The surface this antibody covers is mostly the side of an acidic helix, flanked by a largely nonpolar strand, some loop residues and a short basic stretch near the N-terminus. It belongs to an RNA-binding protein from Peptococcus, and the sequence here may be just one domain of it.

Target: MTVLTKKQIKGLRKMAQTTKGTVQVGKSGVTDGTLINLNEALLAHELVKVTVLKNSTDAIGDIAEALADASEAVLVQVIGRQIVLYKQNPDKPFIELADL

Starting antibody Fv: VH: EVQLVESGGGLVQPGGSLRLSCAASGFIFDYRSMNWVRQAPGKGLEWVSYINWDGSEIYYADSVKGRFTISRDNAKNSLYLQMNSLRAEDTAVYYCARIRYPPGFYPLARLFGYWGQGTLVTVSS VL: DIVMTQSPLSLPVTPGEPASISCRSSQSLLDSNGNNFLDWYLQKPGQSPQLLIYLASNRASGVPDRFSGSGSGTDFTLKISRVEAEDVGVYYCMQSLGPYTFGQGTRLEIK

Every structure and binding effect below comes from computation, not measurement. Numbering runs sequentially along each chain and follows no antibody scheme. Each mutant is built from, and compared with, the best design so far, which we call the incumbent.

With heavy-chain Y31M, R98Y and F105L applied, predicted binding is greatly reduced. In the starting antibody, Y31 lies along the target strand from L75 to V78, R98 forms a salt bridge with target D69, and F105 rests against target V30 and A66. The mutant has no reliable bound structure. Losing two rings and a charge pair could explain that, but the blame cannot be divided.

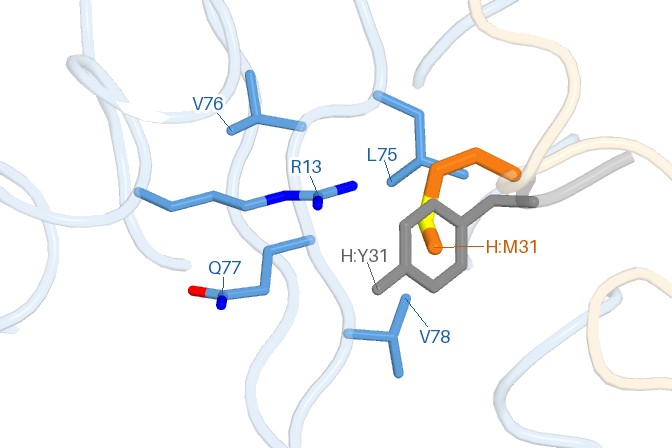
Heavy-chain Y31M beside target R13 and L75 to V78, with the old side chain gray, the new one orange and target residues blue. In every panel, a dashed line is a polar contact in that particular model; the text goes by what most predictions agree on, which may be fewer bonds.

One would expect the heavy-chain G26N, R32L and Y101Q mutant to bind far more weakly than the incumbent. Heavy-chain G26 only grazes the target, but R32 pairs with target D69, and Y101 covers target E65, A66 and D69 while hydrogen bonding to D62. No trustworthy complex emerges, plausibly because leucine lacks the charge and glutamine the broad face that suit this helix.

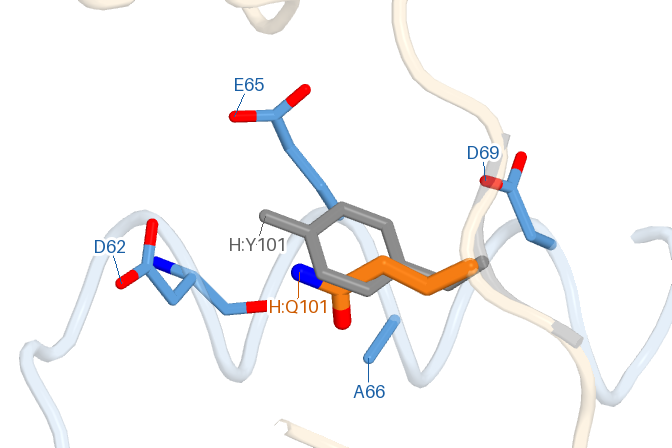
Heavy-chain Y101Q, overlaid on the earlier pose, near target D62, E65, A66 and D69.

For heavy-chain W53Y and L108Y, the computed verdict is stabilizing for binding. Tryptophan 53 hardly reaches target G61 and V78, whereas the smaller tyrosine settles against both. At heavy-chain 108, leucine's packing with target D58 and D62 disappears, and tyrosine finds no lasting partner. The contacts suggest the gain comes from 53, though neither swap is tested alone. This mutant becomes the incumbent.

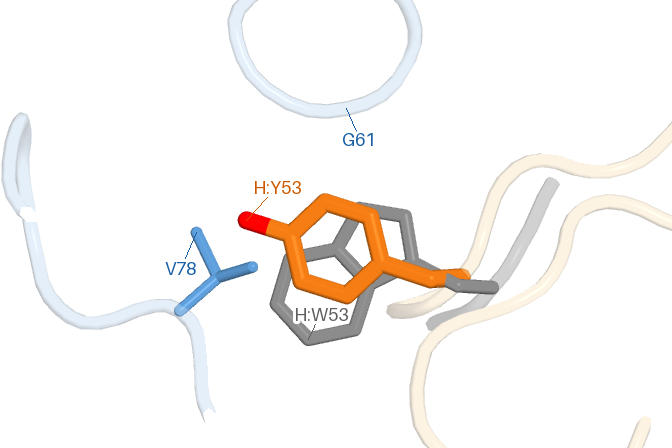
Heavy-chain W53Y with target G61 and V78.

In silico, heavy-chain S33D and I99V should lower affinity sharply. Heavy-chain S33 hydrogen bonds to target E65 through both backbone and side chain, while I99 merely brushes target D69. The mutant cannot be placed with confidence. The likeliest reason is that aspartate brings a negative charge right up to a glutamate.

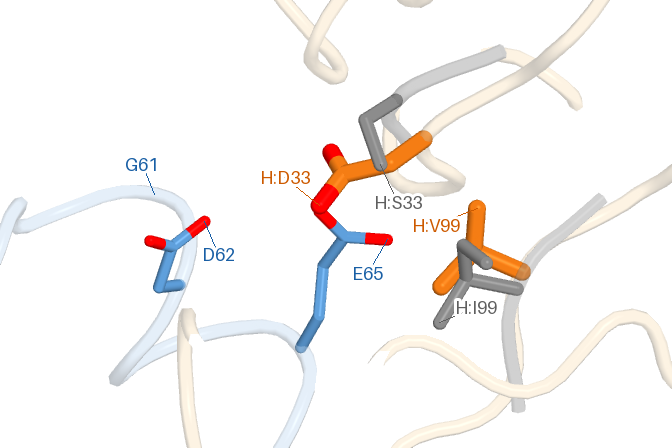
Heavy-chain S33D and I99V, overlaid on the earlier pose, with target G61, D62 and E65.

With heavy-chain R100S, Y101F and Y108R in place, modelled binding is reduced. Heavy-chain 100 stays marginal, F101 keeps the backbone hydrogen bond to target D69 while its packing shifts toward D62, and R108 gains a salt bridge to target D58. New contacts also appear at target K6 and R13, so the contacts do not explain the decline.

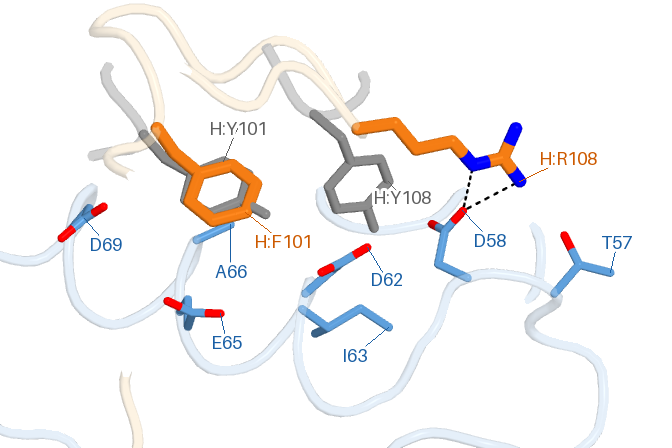
Heavy-chain Y101F and Y108R near target D58, D62, E65, A66 and D69.

The heavy-chain Y31R, Y106V and Y108I mutant is expected to bind more weakly. Heavy-chain R31 still lies on the strand and hydrogen bonds to target Q77, but it sits close to target R13, and repulsion may outweigh the new bond. Neither heavy-chain V106 nor I108 holds a stable contact, although P107 between them now meets target V30.

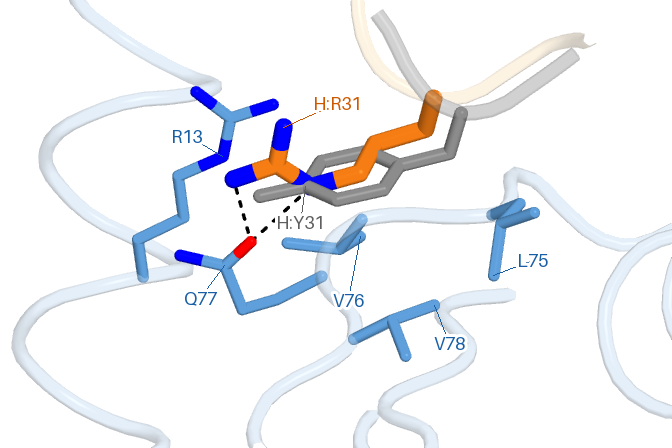
Heavy-chain Y31R with target R13 and L75 to V78.

Heavy-chain R32N, Y101R and Y108N together are predicted to be strongly destabilizing for binding. Heavy-chain Y108 has no consistent contact to lose, but the other swaps remove the salt bridge to target D69 and the ring lying over the helix. No dependable pose remains. Apparently an arginine at 101 cannot make up for both losses, even on an acidic surface.

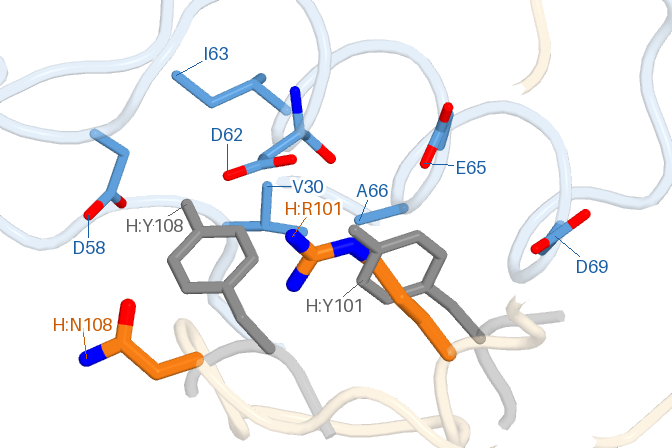
Heavy-chain Y101R and Y108N near target V30, D58, D62, E65 and D69.

In silico, heavy-chain D30Y, Y101K and Y106F should leave affinity about the same. Heavy-chain 30 loses its salt bridge to target R13, K101 lies against target E65, A68 and D69, and F106 now touches target K6. The antibody adopts a different pose, so this says little about how these swaps suit the original one. The incumbent stays.

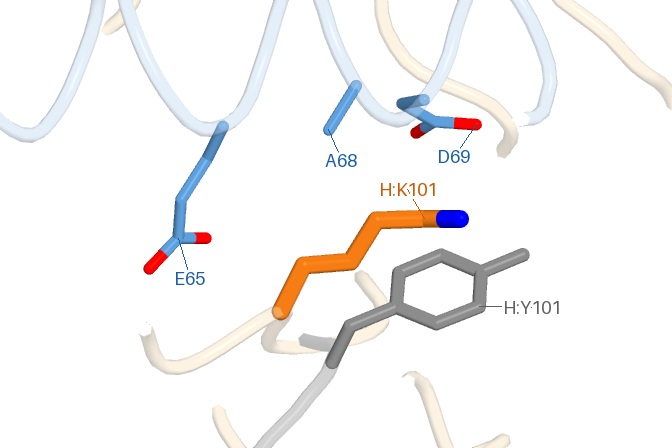
Heavy-chain Y101K with target E65, A68 and D69, the old binder overlaid on the new pose.

With heavy-chain S33T, Y53K and F105G applied, predicted binding is enhanced. Threonine keeps both hydrogen bonds to target E65, and lysine keeps the packing with target V78 while letting go of G61. Heavy-chain F105, by now without a persistent contact, gives way to a glycine that skims target V30, L35, A66 and A70. Heavy-chain R32 adds a salt bridge to target E65, and Y101 adds packing against target D62. Shedding an idle ring may let the loop seat better, though no swap is isolated. All three carry forward.

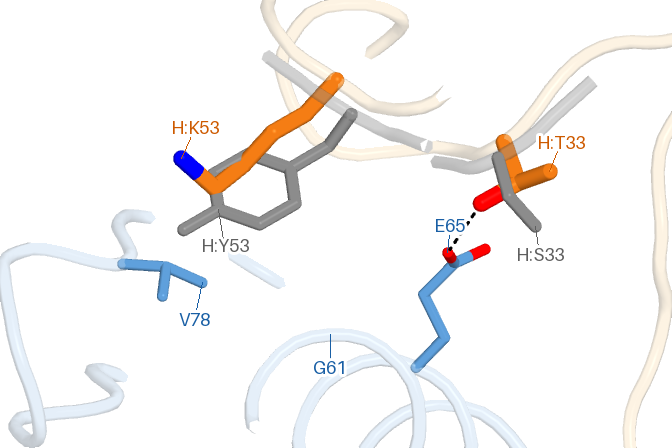
Heavy-chain S33T and Y53K with target G61, E65 and V78.

One would expect the heavy-chain G104Q and P107V mutant to bind more weakly than this new incumbent. Neither position engages the target much, before or after. Elsewhere, heavy-chain R100 gains a salt bridge to target D69, but K53 leaves target V78 and Y101 loses its packing with target D62. Glycine and proline both shape a backbone, so the cost may come from a reshaped CDR-H3 loop.

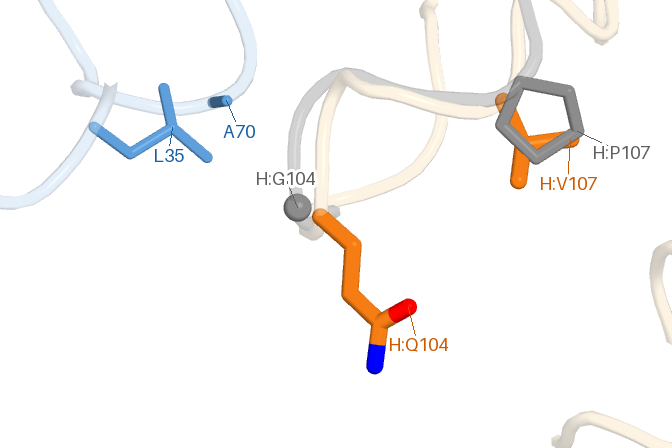
Heavy-chain G104Q and P107V with target L35 and A70.

For heavy-chain K53Y and Y101F, the computed verdict is destabilizing. The restored tyrosine at 53 touches target G61 instead of V78. Phenylalanine preserves the packing along the helix but, lacking a hydroxyl, drops the hydrogen bond to target D62. Either change could account for the loss.

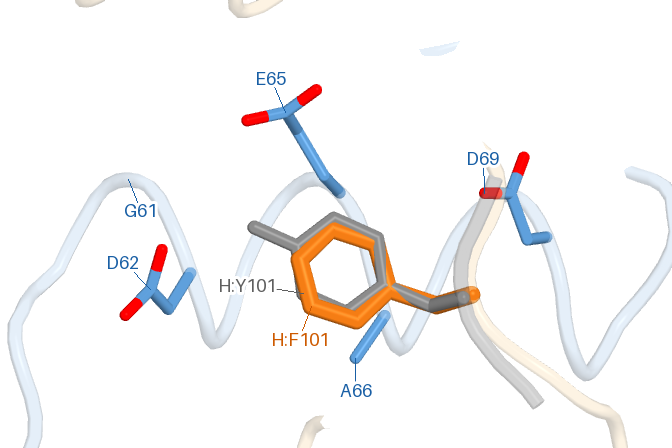
Heavy-chain Y101F with target G61, D62, E65, A66 and D69.

In silico, heavy-chain Y101F and G105T should lower affinity steeply. The hydroxyl that bonds to target D62 goes again, and a branched side chain replaces the glycine near target V30, A66 and A70. No convincing complex forms. Crowding or backbone strain at 105 is a reasonable guess, although earlier incumbents accommodate phenylalanine there, so any such limit would depend on context.

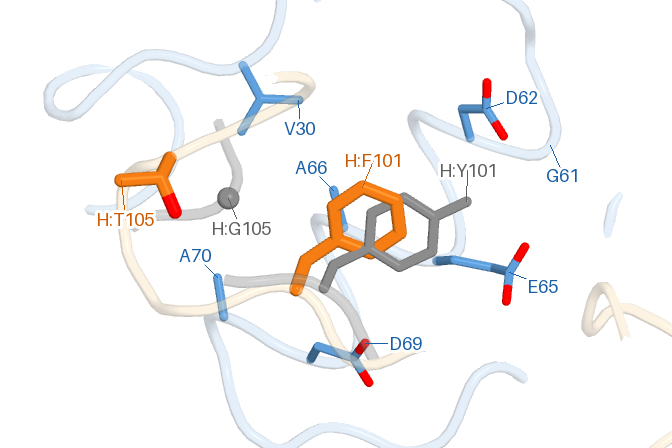
Heavy-chain Y101F and G105T near target V30, D62, A66, D69 and A70.

With heavy-chain K53D and Y108R, modelled binding is reduced. In this incumbent, the once idle heavy-chain Y108 nestles among target V30, D58, D62, I63 and A66, hydrogen bonding to D58 and to the backbone of V30. Arginine trades all that for a salt bridge to target D58, which heavy-chain P107 now touches too. Aspartate at 53 loses target V78. The new charge pair seems too little compensation.

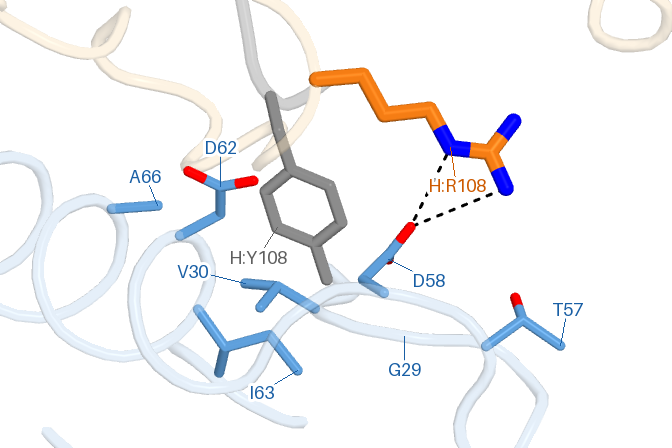
Heavy-chain Y108R among target V30, D58, D62, I63 and A66.

The heavy-chain R32L, G105I and Y106F mutant is expected to bind far more weakly. Leucine cannot reproduce arginine's salt bridges to target E65 and D69, and isoleucine adds branching where glycine lies close to the target. Heavy-chain Y106 has only a glancing contact with target V30 to lose. As with the other mutants that replace R32, no reliable pose is found, though that swap never comes alone.

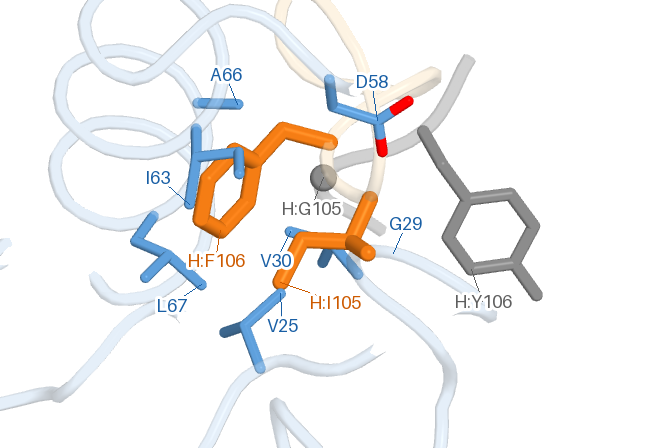
Heavy-chain Y106F and G105I, overlaid on the earlier pose, near target V30, D58, I63 and A66.

Heavy-chain I28V, Y101F and R110K are predicted to be stabilizing for binding. Valine still sits against target I9 and V74, and lysine retains the salt bridge to target D62. Phenylalanine keeps its backbone hydrogen bond to target D69 but gives up packing there, along with the hydrogen bond to D62. These contacts offer no clear reason for the gain, and Y101F also appears in weaker mutants. All three swaps enter the incumbent.

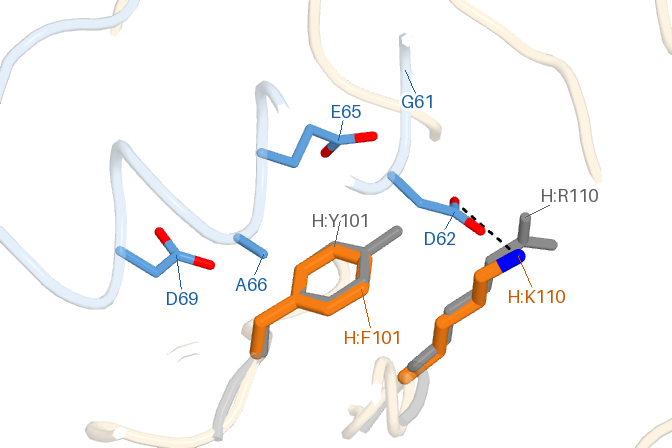
Heavy-chain Y101F and R110K with target D62, E65, A66 and D69.

In silico, heavy-chain I99V, P107V and Y108Q should not appreciably alter affinity. Heavy-chain 99 remains peripheral. Of the tyrosine's contacts, glutamine keeps only the hydrogen bond to target D58, but the valine at 107 moves onto target V30, D58, D62 and I63. One residue appears to cover for its neighbor. The incumbent is retained.

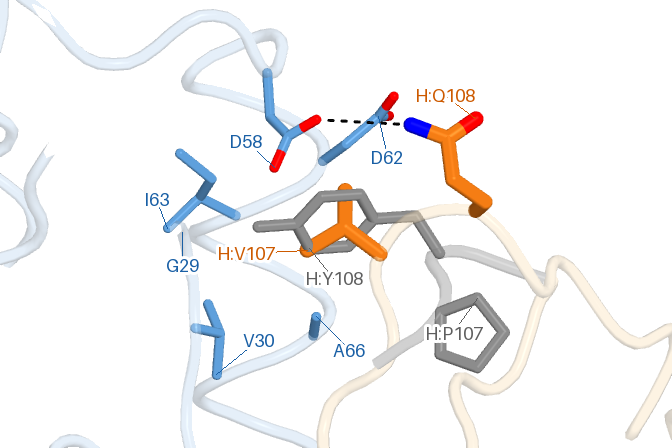
Heavy-chain Y108Q and P107V among target V30, D58, D62, I63 and A66.

With light-chain D31L and F37L applied, predicted binding is reduced. Neither position holds a target contact before or after, yet heavy-chain Y108 loses its hydrogen bonds and its packing with target V30, while heavy-chain Y106 moves onto target V30 and D58. The light chain may help by holding CDR-H3 in position.

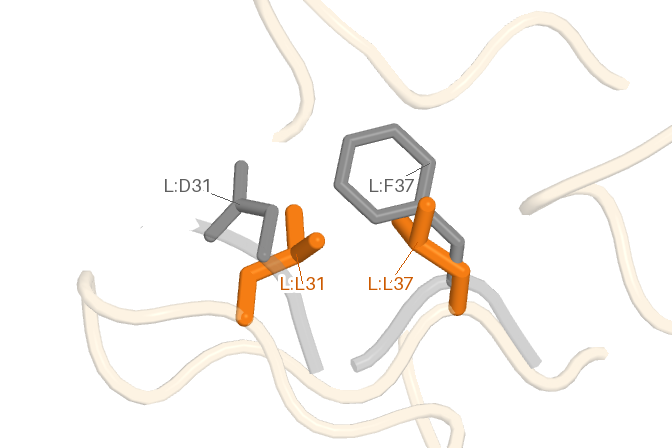
Light-chain D31L and F37L, with no target residue near enough to draw.

The best design overall carries heavy-chain I28V, S33T, W53K, Y101F, F105G, L108Y and R110K, with the light chain unchanged. It is predicted to bind far better than the starting antibody, through a confidently modelled interface.

Final design: VH: EVQLVESGGGLVQPGGSLRLSCAASGFVFDYRTMNWVRQAPGKGLEWVSYINKDGSEIYYADSVKGRFTISRDNAKNSLYLQMNSLRAEDTAVYYCARIRFPPGGYPYAKLFGYWGQGTLVTVSS VL: DIVMTQSPLSLPVTPGEPASISCRSSQSLLDSNGNNFLDWYLQKPGQSPQLLIYLASNRASGVPDRFSGSGSGTDFTLKISRVEAEDVGVYYCMQSLGPYTFGQGTRLEIK

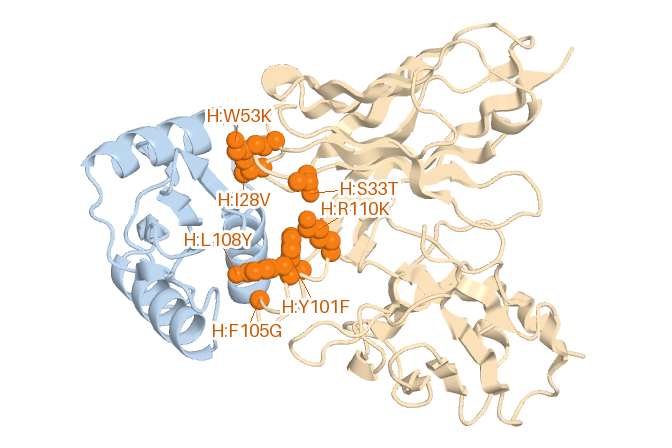
The final complex, with the target pale blue, the binder pale orange and side chains that differ from the start as orange spheres.

The predictions favor a binder that meets the acidic helix with positive charge: heavy-chain R32 for target E65 and D69, heavy-chain R98 for D69, and lysine or arginine at heavy-chain 110 for D62. They also favor a small hydroxyl side chain at heavy-chain 33 and an aromatic ring at 101. Around that core, heavy-chain Y31 covers the strand, an aliphatic residue at 28 meets target I9 and V74, and heavy-chain D30 pairs with target K6 and R13. The patch around target V30 and I63 suits tyrosine at heavy-chain 108, or valine at 107 alongside glutamine at 108.

The swaps to avoid are inferred from mutants with several changes. On the heavy chain, they include an acid at 33 or 53, a positive charge at 31, loss of R32, arginine at 108, and a branched residue in place of G105. The predictions also favor keeping light-chain D31 and F37, which seem to support the interface without touching the target.